Swapping residues in an antibody against a fungal dynein light chain

The target was a dynein light chain from Basidiomycota: MSSEALNSPPATSALSSESSSNVRSLKPVIKNVDMSEDMQSETIEIAYDALEKFSVEKDMAGHVKRTMDQKFGPTWHAVVGQRYGSYVTHETKHFIYFYLGQMAFLLWRA

The starting antibody Fv, numbered sequentially along each chain: VH: QVQLKESGPGLVAPSQSLSITCTVSGFTRKFYQVNWVRQPPGKGLEWLGMIWYNGETAYNSALKSRLSISKDNSKSQVFLKMNSLHTDDTARYYCARSYSLIMDYWGQGTTLTVSS VL: DIQMTQSPASLSASVGETVTITCRASGNIDDYLAWYQQKQGKSPQLLVYYADKLADGVPSRFSGSGSGTQYSLKINSLQPEDFGSYYCQHSYGTPWTFGGGTKLEIK

Here is the predicted structure of the unmutated complex.
């Protein structure tokens, strides 16, 4: 298996018609960011994977946090949910806040 | 294609220091780790540590005080240094690339013998 | 630190038999578990990742299973080329650790 296959979910999974759209068709909406473009792309991919694999926000946050730690080095923090306020102190170039659909992903390293 | 190759001194006396170089080529992704793993003769694998793309490191807890991993991106090289060698450090030393939590490419390894 | 206890340490089996190797983690590793095969004189090769996903090119007679702290590698219809050593390894967080290994001898 190639390393890209390990990081890439299978080609578009058949998400149910109940969802009305494939998770991967959701366009990211970045609300606030301090992160390199390359890292943003990898981070958004991790978020898509979390949406495909889990239905509970806590499990998505756990998956995202652990994957970020392993890929980019500890210590990352993740909050996943639909509506919340936040105020965090983060390491320079290690912060992103974005939406996929109605799900907000707040990620930072500290 | 991704390749890793270790090179080291082969034979070293006790109490001296080891430096092994891992030369990495063919890797196109930016955010990978290079790991060091050793295997004493007839024994199992032991993870020594890793270095992330940005130079940060993590180490085996039991060996942490004697290990240092560093890199030179301009030469595509990663270095393992180990101080205060013992005969128990005799082993085959591998470098391995990991991406997404998995060591998917391994070098052939290089043998270190620590002997007086 | 999470320690991996692998059993058995050695195993003899005939071609065609089914064997199971197990790994227990000292704490939950949430399926961040890989299996490697090492043939004599060679570097380790990835067999299974994320507990139950086969790496490219690995025959379907290999399968991984488990969750939490208990994991297994199963080899159905053992072939002569399957002899060698097998290692589990967790990547739940650093430090990463390997199990002690299982030497599989075919006879």
């Amino acid at each position: 298996m190639s390393s890209e296959a390990l990081n890439s979910p299978p080609a578009t999974s058949a998400l149910s018609s109940e969802s009305s759209s494939n998770v991967r068709s959701l366009k990211p909406v970045i609300k606030n960011v301090d992160m390199s473009e390359d890292m943003q792309s990898e981070t958004i991919e991790i978020a898509y994977d979390a949406l495909e694999k889990f239905s509970v926000e806590k499990d998505m946050a756990g998956h995202v946090k652990r994957t970020m730690d392993q890929k980019f080095g500890p210590t990352w923090h993740a909050v996943v949910g639909q509506r919340y306020g936040s105020y965090v102190t983060h390491e320079t170039k290690h912060f992103i806040y974005f939406y996929l659909g109605q799900m907000a992903f707040l990620l930072w390293r500290a | 294609q991704v390749q890793l190759k270790e090179s080291g001194p082969g034979l070293v006396a006790p109490s001296q220091s080891l430096s092994i170089t891992c030369t990495v080529s063919g890797f196109t992704r930016k955010f990978y780790q290079v790991n060091w793993v050793r295997q004493p003769p007839g024994k199992g694998l032991e993870w020594l540590g890793m270095i992330w793309y940005n130079g940060e490191t993590a180490y085996n807890s039991a060996l942490k005080s004697r290990l240092s991993i560093s890199k030179d991106n301009s030469k595509s090289q990663v270095f393992l240094k180990m101080n205060s060698l013992h005969t128990d450090d005799t082993a085959r030393y591998y470098c391995a690339r990991s991406y997404s939590l998995i060591m998917d490419y391994w070098g052939q390894g290089t043998t270190l013998t620590v002997s007086s | 630190d999470i320690q991996m206890t692998q059993s058995p340490a050695s195993l003899s089996a005939s071609v065609g038999e089914t064997v199971t190797i197990t790994c227990r983690a000292s704490g939950n590793i949430d399926d961040y578990l890989a299996w490697y095969q090492q043939k004599q004189g060679k570097s380790p090769q990835l067999l299974v990742y994320y507990a139950d996903k086969l790496a490219d090119g690995v025959p379907s007679r290999f399968s991984g299973s488990g969750s939490g702290t208990q994991y297994s590698l199963k080899i159905n219809s053992l072939q002569p080329e399957d002899f060698g050593s097998y290692y589990c390894q967790h990547s739940y967080g650093t430090p990463w650790t390997f199990g002690g290994g299982t030497k599989l001898e075919i006879k």

All structures and binding changes here are computational predictions, not measurements.

1. The first mutant carried VH Arg97Thr, at the base of CDR-H3, where the arginine had no lasting contact with the target. Here the swap was predicted to keep binding roughly steady, so the starting design remained the baseline. Threonine made no lasting contact either, which probably explains why losing a long, charged side chain mattered so little.

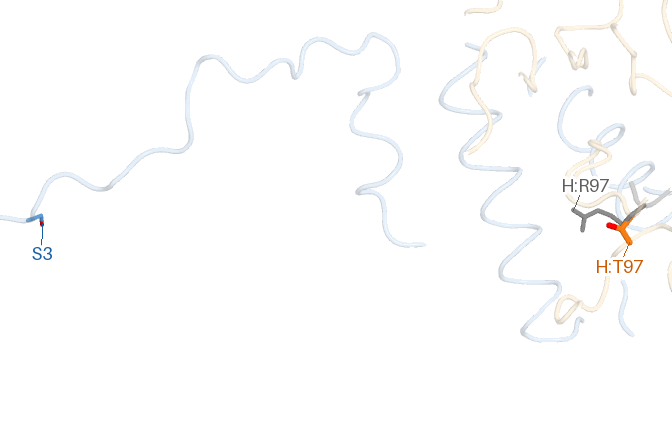
VH Arg97Thr with target Ser3, showing the old side chain in gray, the new one in orange and the target in blue. The close-ups each come from a single predicted structure, whose polar contacts are dashed; the discussion ignores those that don't recur across predictions.

2. This mutant combined VH Phe31Tyr, VH Ile102Thr and VL Tyr32Asp. Phe31, in CDR-H1, lay against target Asp38, Met39, Glu42 and Phe72, while Tyr32, in CDR-L1, leaned on target Arg66. Ile102 had no regular partner on the target. With these swaps in place, the antibody was expected to bind worse, and they were dropped. No reliable pose emerged, so contacts could not explain the result, though altering two contacting rings at once may have been costly.

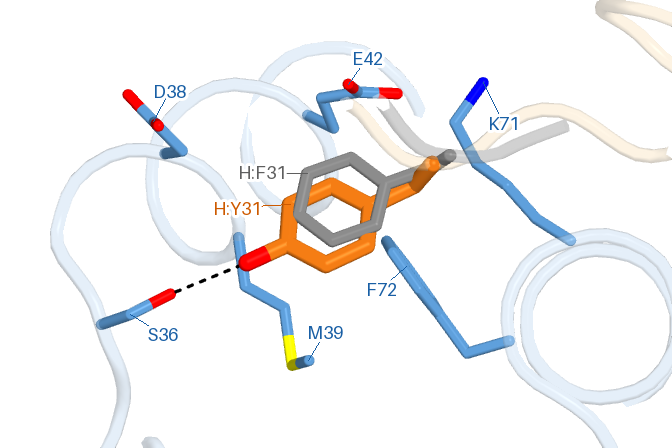
VH Phe31Tyr with target Asp38, Met39, Glu42 and Phe72.

3. Next came VH Glu56Gln, VL Lys53Arg and VL Gly93Ser. Glu56, in CDR-H2, formed a salt bridge with target Arg109, Lys53 had no stable contact, and Gly93 grazed target Gln70. Predicted binding improved, and all three swaps entered the baseline. Gln56 gave up the salt bridge to rest on target Gly73 and hydrogen-bond to the backbone of Pro74, while Arg53 and Ser93 added no contacts. The pose also shifted: VH Tyr99 settled against target Glu42, VH Ser100 bonded to target Lys71, and VL Tyr32 traded its packing on target Arg66 for a bond to His63. VL Trp96 lost its bond to target Gln70. A neutral amide may suit that target loop, but the gain could have come from the wider rearrangement.

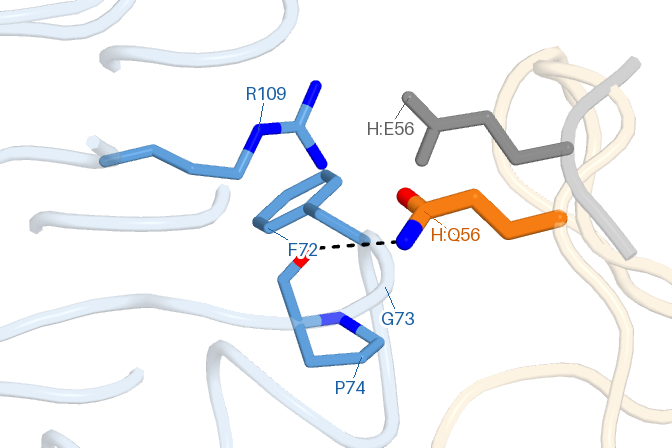
VH Glu56Gln with target Phe72, Gly73, Pro74 and Arg109.

4. VH Ile102Ala was paired with VL Tyr32Phe. Ile102 still made no lasting target contact, whereas Tyr32 sat on target His63 and hydrogen-bonded to it and to Thr67. This mutant was predicted to be far tighter than the baseline and replaced it. Phe32 lay across target His63, Arg66 and Thr67, VH Leu101 met target Lys71, and VL Trp96 regained its bond to target Gln70. Hydrogen bonds from VH Ser100 and the VL Ser91 backbone disappeared. Without its hydroxyl, the ring may have settled better along the target helix. Ala102 made no stable contact, but it could have helped by reshaping CDR-H3.

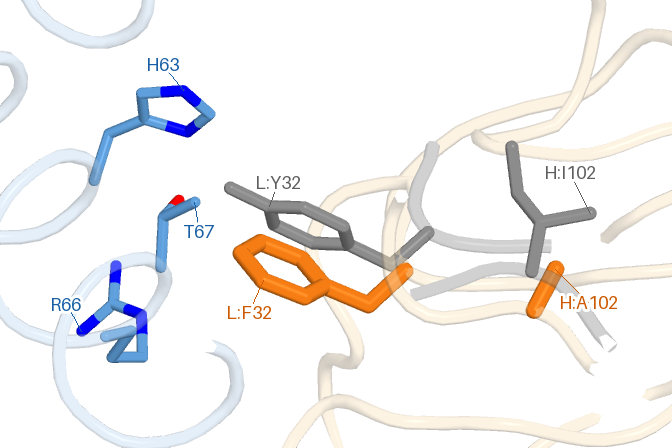
VL Tyr32Phe and VH Ile102Ala with target His63, Arg66 and Thr67.

5. The next swaps were VH Tyr53Trp, VH Asn54Phe and VL Tyr92Trp. Tyr53, in CDR-H2, touched target Met39 and Phe72 and hydrogen-bonded to His94 and Arg109. Its neighbour Asn54 brushed target Phe72 and Arg109, and Tyr92, in CDR-L3, both lay against and bonded to target Arg66. With these swaps, the modelled complex seemed far more loosely bound, and the baseline stood. Trp53 only skimmed target Lys71 and Phe72, and Trp92 kept its packing but lost the hydrogen bond. Phe54 reached target Phe72 and Gly73, while VH Trp52 lost Phe72 and VH Gln56 lost its backbone bond. The bigger rings probably crowded CDR-H2 while removing useful hydroxyls.

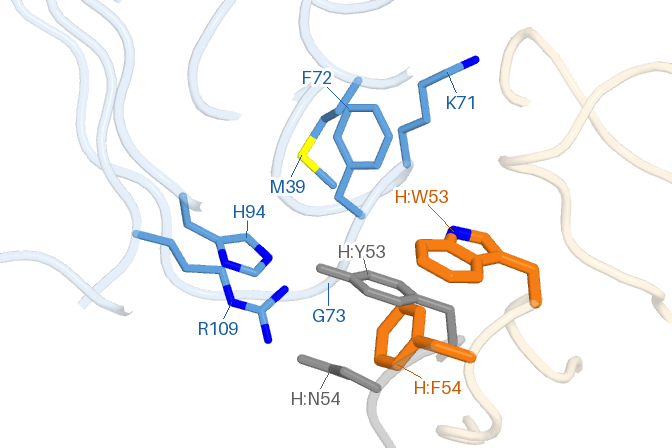
VH Tyr53Trp and Asn54Phe with target Met39, Lys71, Phe72, Gly73, His94 and Arg109.

6. This mutant carried VH Gln33Glu, VH Asn54Ser and VL Tyr50Trp. Gln33 hydrogen-bonded to the backbone of target Lys71, Asn54 lightly touched target Phe72 and Arg109, and Tyr50, in CDR-L2, grazed target Lys53. Here the swaps lowered predicted binding sharply and were discarded. The pose was too uncertain to reveal a cause. One possibility is that Gln33 donated its hydrogen bond to a backbone carbonyl, which a charged glutamate cannot do.

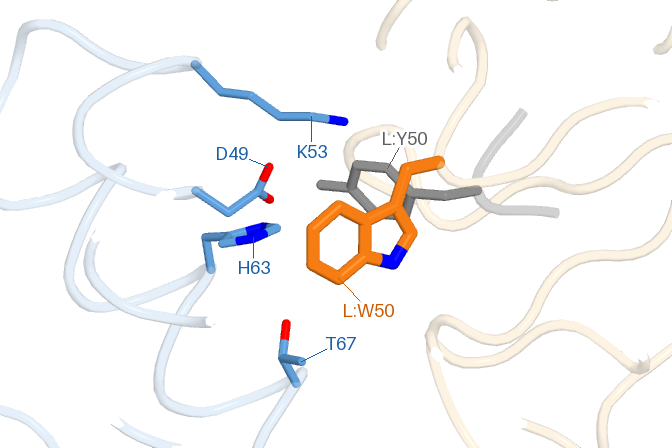
VL Tyr50Trp with target Asp49, Lys53, His63 and Thr67.

7. VL Asp31Glu, Phe32Glu and Tyr50Arg were tried together. Asp31 formed a salt bridge with target Lys53, Phe32 covered target His63, Arg66 and Thr67, and Tyr50 just reached target Lys53. With these in place, the antibody was expected to bind about the same, and the baseline was kept. Glu31 preserved the salt bridge, but Glu32 only brushed target His63 and Thr67. Arg50 paired with target Asp49, taking over a salt bridge that VL Arg53 had by then formed. The new charge arrangement may have offset the lost ring, although the contacts left this unclear.

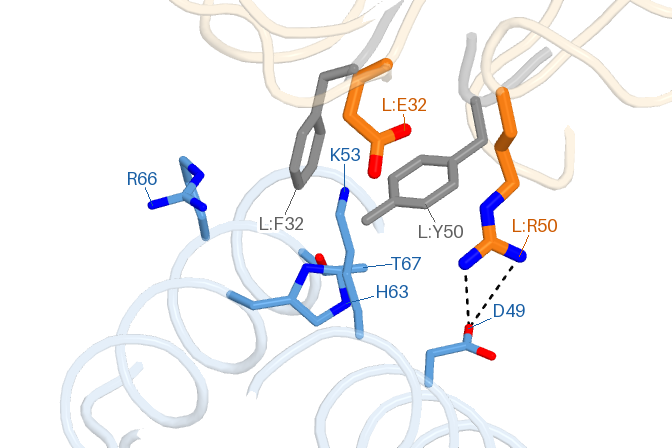
VL Phe32Glu and Tyr50Arg with target Asp49, Lys53, His63, Arg66 and Thr67.

8. VH Gln56Asn came with VL Ser91Val and VL Thr94Tyr. Gln56 held the target loop at Gly73 and Pro74, while Ser91 and Thr94, both in CDR-L3, were at the fringe of target Gln70. Computed binding worsened greatly, and nothing was carried forward. The shorter Asn56 lost hold of the target, and Val91 stayed marginal. Tyr94 pressed against and hydrogen-bonded to target Gln70, but VH Trp52 stopped packing there, VH Tyr53 lost its bond to target His94, and VH Leu101 left target Lys71. Extra bulk around Gln70 may have displaced better contacts than it made.

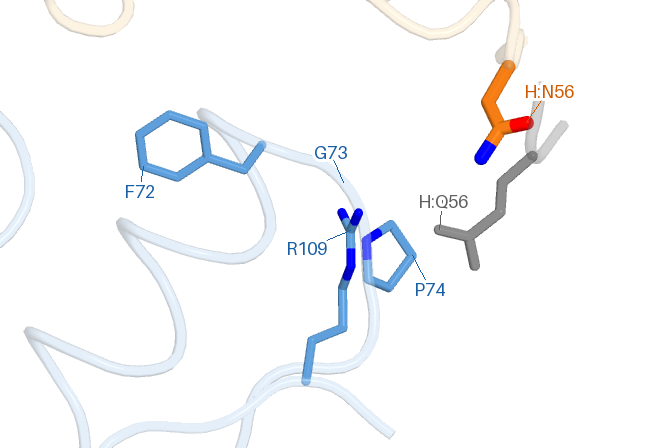
VH Gln56Asn with target Phe72, Gly73, Pro74 and Arg109.

9. VH Gln56Asn appeared again, now with VH Arg29Glu and VL Asp30Tyr. Gln56 gripped the same target loop, and Arg29 no longer had its starting salt bridge with target Glu42. Asp30, in CDR-L1, paired with target Arg66 and made a backbone hydrogen bond to target Lys53. This mutant was predicted to be about level with the baseline, which stayed. Neither Glu29 nor Asn56 held a contact, and Tyr30 lay against target Arg66, which lost its bond to VL Tyr92. Since Asn56 was tolerated here, the CDR-L3 swaps became the likelier cause of the previous mutant's drop.

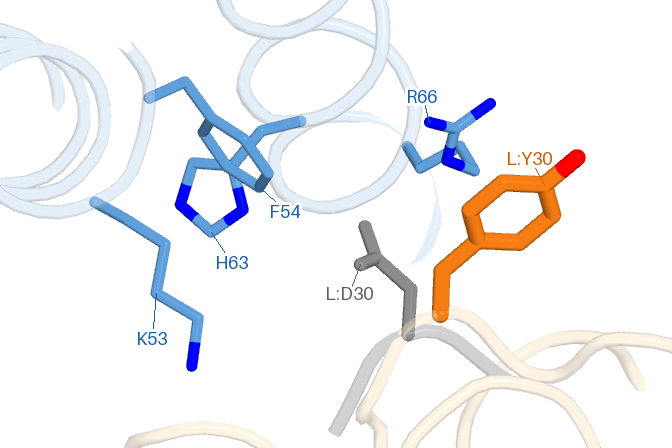
VL Asp30Tyr with target Lys53, Phe54, His63 and Arg66.

10. This mutant joined VH Phe31Tyr to VL Asp31Asn and VL Phe32Asp. Phe31 sat among target Asp38, Met39, Glu42 and Phe72, Asp31 paired with target Lys53, and Phe32 rested on the helix around target Thr67. With these swaps, the modelled complex seemed more loosely bound, so they were set aside. Tyr31 gained a hydrogen bond to target Ser36 but left Glu42. Asn31 only grazed target Lys53, and Asp32 had no lasting contact. Losing both a salt bridge and a ring from CDR-L1 probably outweighed the new bond.

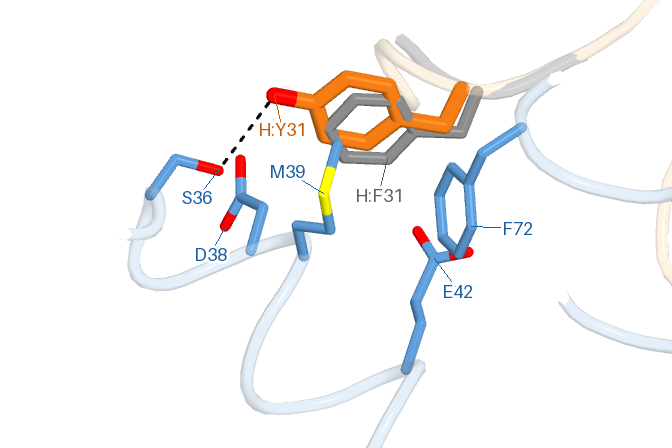
VH Phe31Tyr with target Ser36, Asp38, Met39, Glu42 and Phe72.

11. Next were VH Phe31Trp, VH Gln33Arg and VL Phe32Leu. Phe31 filled its patch beside target Met39 and Phe72, Gln33 bonded to the target Lys71 backbone, and Phe32 spanned target His63, Arg66 and Thr67. Here the swaps cut predicted binding heavily, leaving the baseline in place. Trp31 kept the same partners. Arg33 kept the backbone bond but put its positive charge beside Lys71, and Leu32 scarcely reached target Thr67. Charge repulsion and lost packing were both plausible causes.

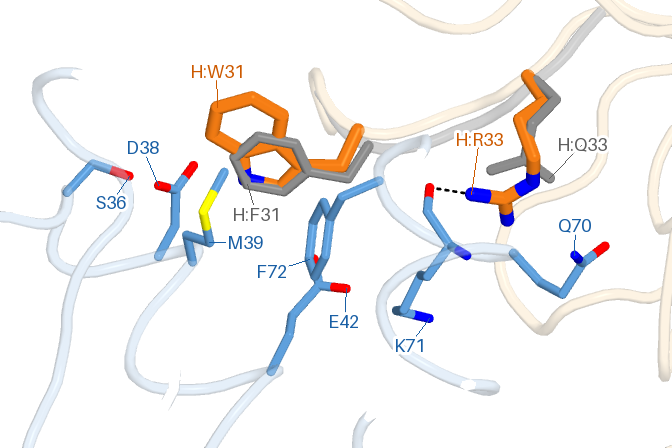
VH Phe31Trp and Gln33Arg with target Asp38, Met39, Glu42, Lys71 and Phe72.

12. VH Tyr99Gln was paired with VL Trp96Gln. Tyr99, in CDR-H3, lay against and hydrogen-bonded to target Glu42, and Trp96, in CDR-L3, bonded to target Gln70. With both in place, the antibody was expected to bind worse, and neither was kept. Gln99 made only a backbone bond to target Lys71, and Gln96 held no contact. VH Leu101 and VL Phe32 also lost packing. The rigid rings may have positioned their polar groups and supported neighbours in a way flexible glutamine could not.

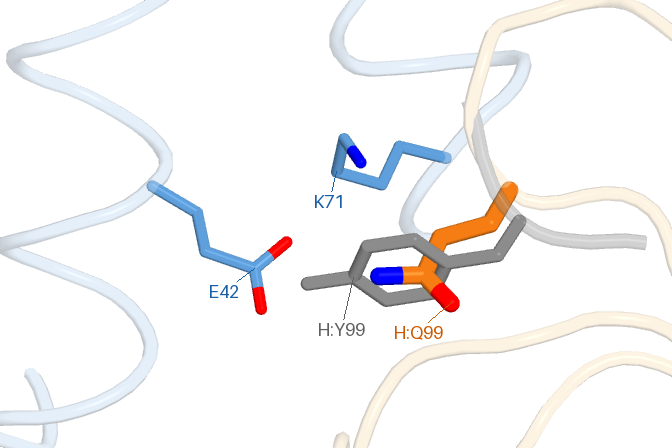
VH Tyr99Gln with target Glu42 and Lys71.

13. VH Trp52Tyr was tested alone. This CDR-H2 tryptophan hydrogen-bonded to the backbone of target Gln70 and covered Gln70, Phe72, Gly73 and Pro74. Predicted binding worsened, and tryptophan stayed. Tyr52 still lay along target Gln70 through Gly73, but it lost the backbone bond and no longer reached Pro74. The indole's breadth and its NH probably both suit this spot, where the target helix turns into a loop.

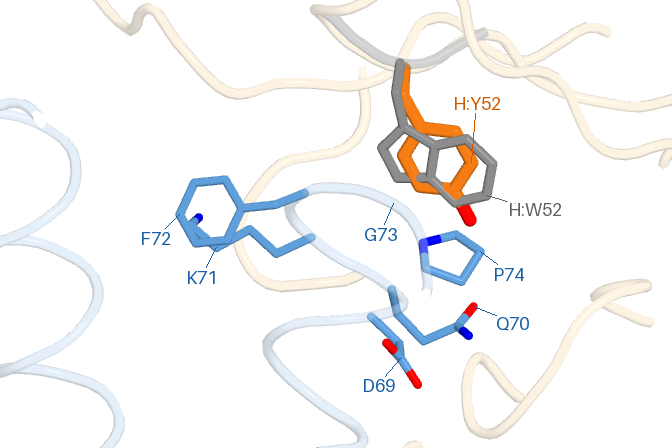
VH Trp52Tyr with target Gln70, Lys71, Phe72, Gly73 and Pro74.

14. VL Phe32Trp came with VL Ser93Gly, a return to the starting residue. Phe32 lay on target His63, Arg66 and Thr67, and Ser93 brushed target Gln70. This mutant was predicted to be far looser than the baseline and was dropped. Trp32 kept His63 and Thr67 but lost Arg66, Gly93 remained marginal, and VL Arg53 lost its salt bridge with target Asp49. These modest changes did not fully explain the drop. The larger ring may have fitted poorly, or glycine may have loosened CDR-L3.

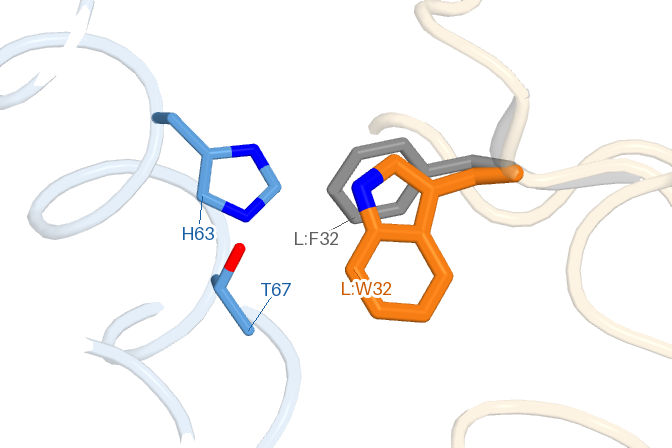
VL Phe32Trp with target His63 and Thr67, the old binder overlaid on the new pose.

15. VL Asp30Glu was made on its own. Asp30 had a salt bridge with target Arg66 and a backbone hydrogen bond to target Lys53. With this swap, the modelled complex seemed more tightly bound, and it became the baseline. Glu30 kept the salt bridge and exchanged the backbone bond for a hydrogen bond to target His63. The extra methylene probably let the acid reach both partners, a gain that came despite VL Arg53 now lying near the like-charged target Arg24.

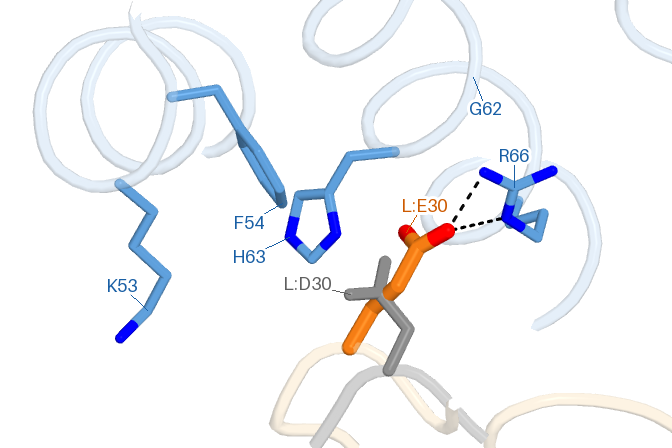
VL Asp30Glu with target Lys53, Phe54, His63 and Arg66.

That mutant was the best overall, predicted to bind far better than the start and with a confidently modelled interface. It carried VH Glu56Gln and Ile102Ala, plus VL Asp30Glu, Tyr32Phe, Lys53Arg and Gly93Ser.

Its sequence was: VH: QVQLKESGPGLVAPSQSLSITCTVSGFTRKFYQVNWVRQPPGKGLEWLGMIWYNGQTAYNSALKSRLSISKDNSKSQVFLKMNSLHTDDTARYYCARSYSLAMDYWGQGTTLTVSS VL: DIQMTQSPASLSASVGETVTITCRASGNIEDFLAWYQQKQGKSPQLLVYYADRLADGVPSRFSGSGSGTQYSLKINSLQPEDFGSYYCQHSYSTPWTFGGGTKLEIK

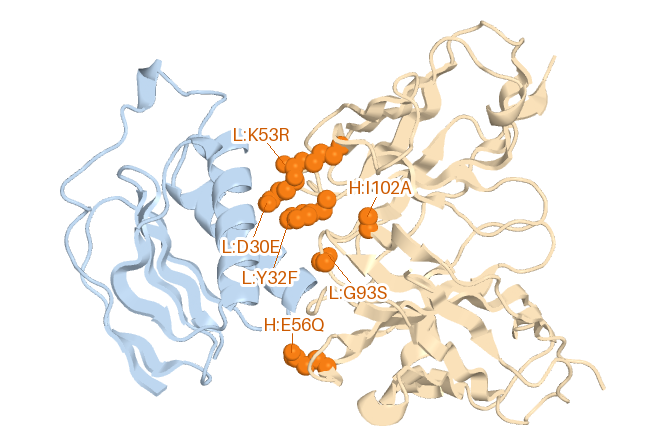
The final complex, with the target in pale blue, the antibody in pale orange and the side chains that differ from the start as orange spheres.

The predictions favored aromatic packing and well-placed hydrogen bonds around target Gln70 through Pro74. VH Trp52 had the most direct support, backed by a neutral Gln33 at the target backbone, Tyr53 reaching target His94 and Arg109, and Leu101 against target Gln70 and Lys71. VH Phe31 and Tyr99 covered the helix bearing target Glu42, and VL Trp96 bonded to target Gln70. VH Gln56 fitted the target loop but appeared replaceable.

On the VL side, the predictions favored acids facing the target's basic residues: Glu30 for His63 and Arg66, and an acid at 31 for Lys53. VL Tyr92 added a bond to target Arg66, and an arginine in CDR-L2 met target Asp49. The best design had phenylalanine at VL 32, although glutamate was tolerated alongside other swaps. The changes to avoid, mostly inferred from combined swaps, were charge at VH 33, bulkier rings at VH 53 and 54 or VL 32, crowding around target Gln70, and replacing the contacting rings at VH 99 and VL 96 with flexible side chains.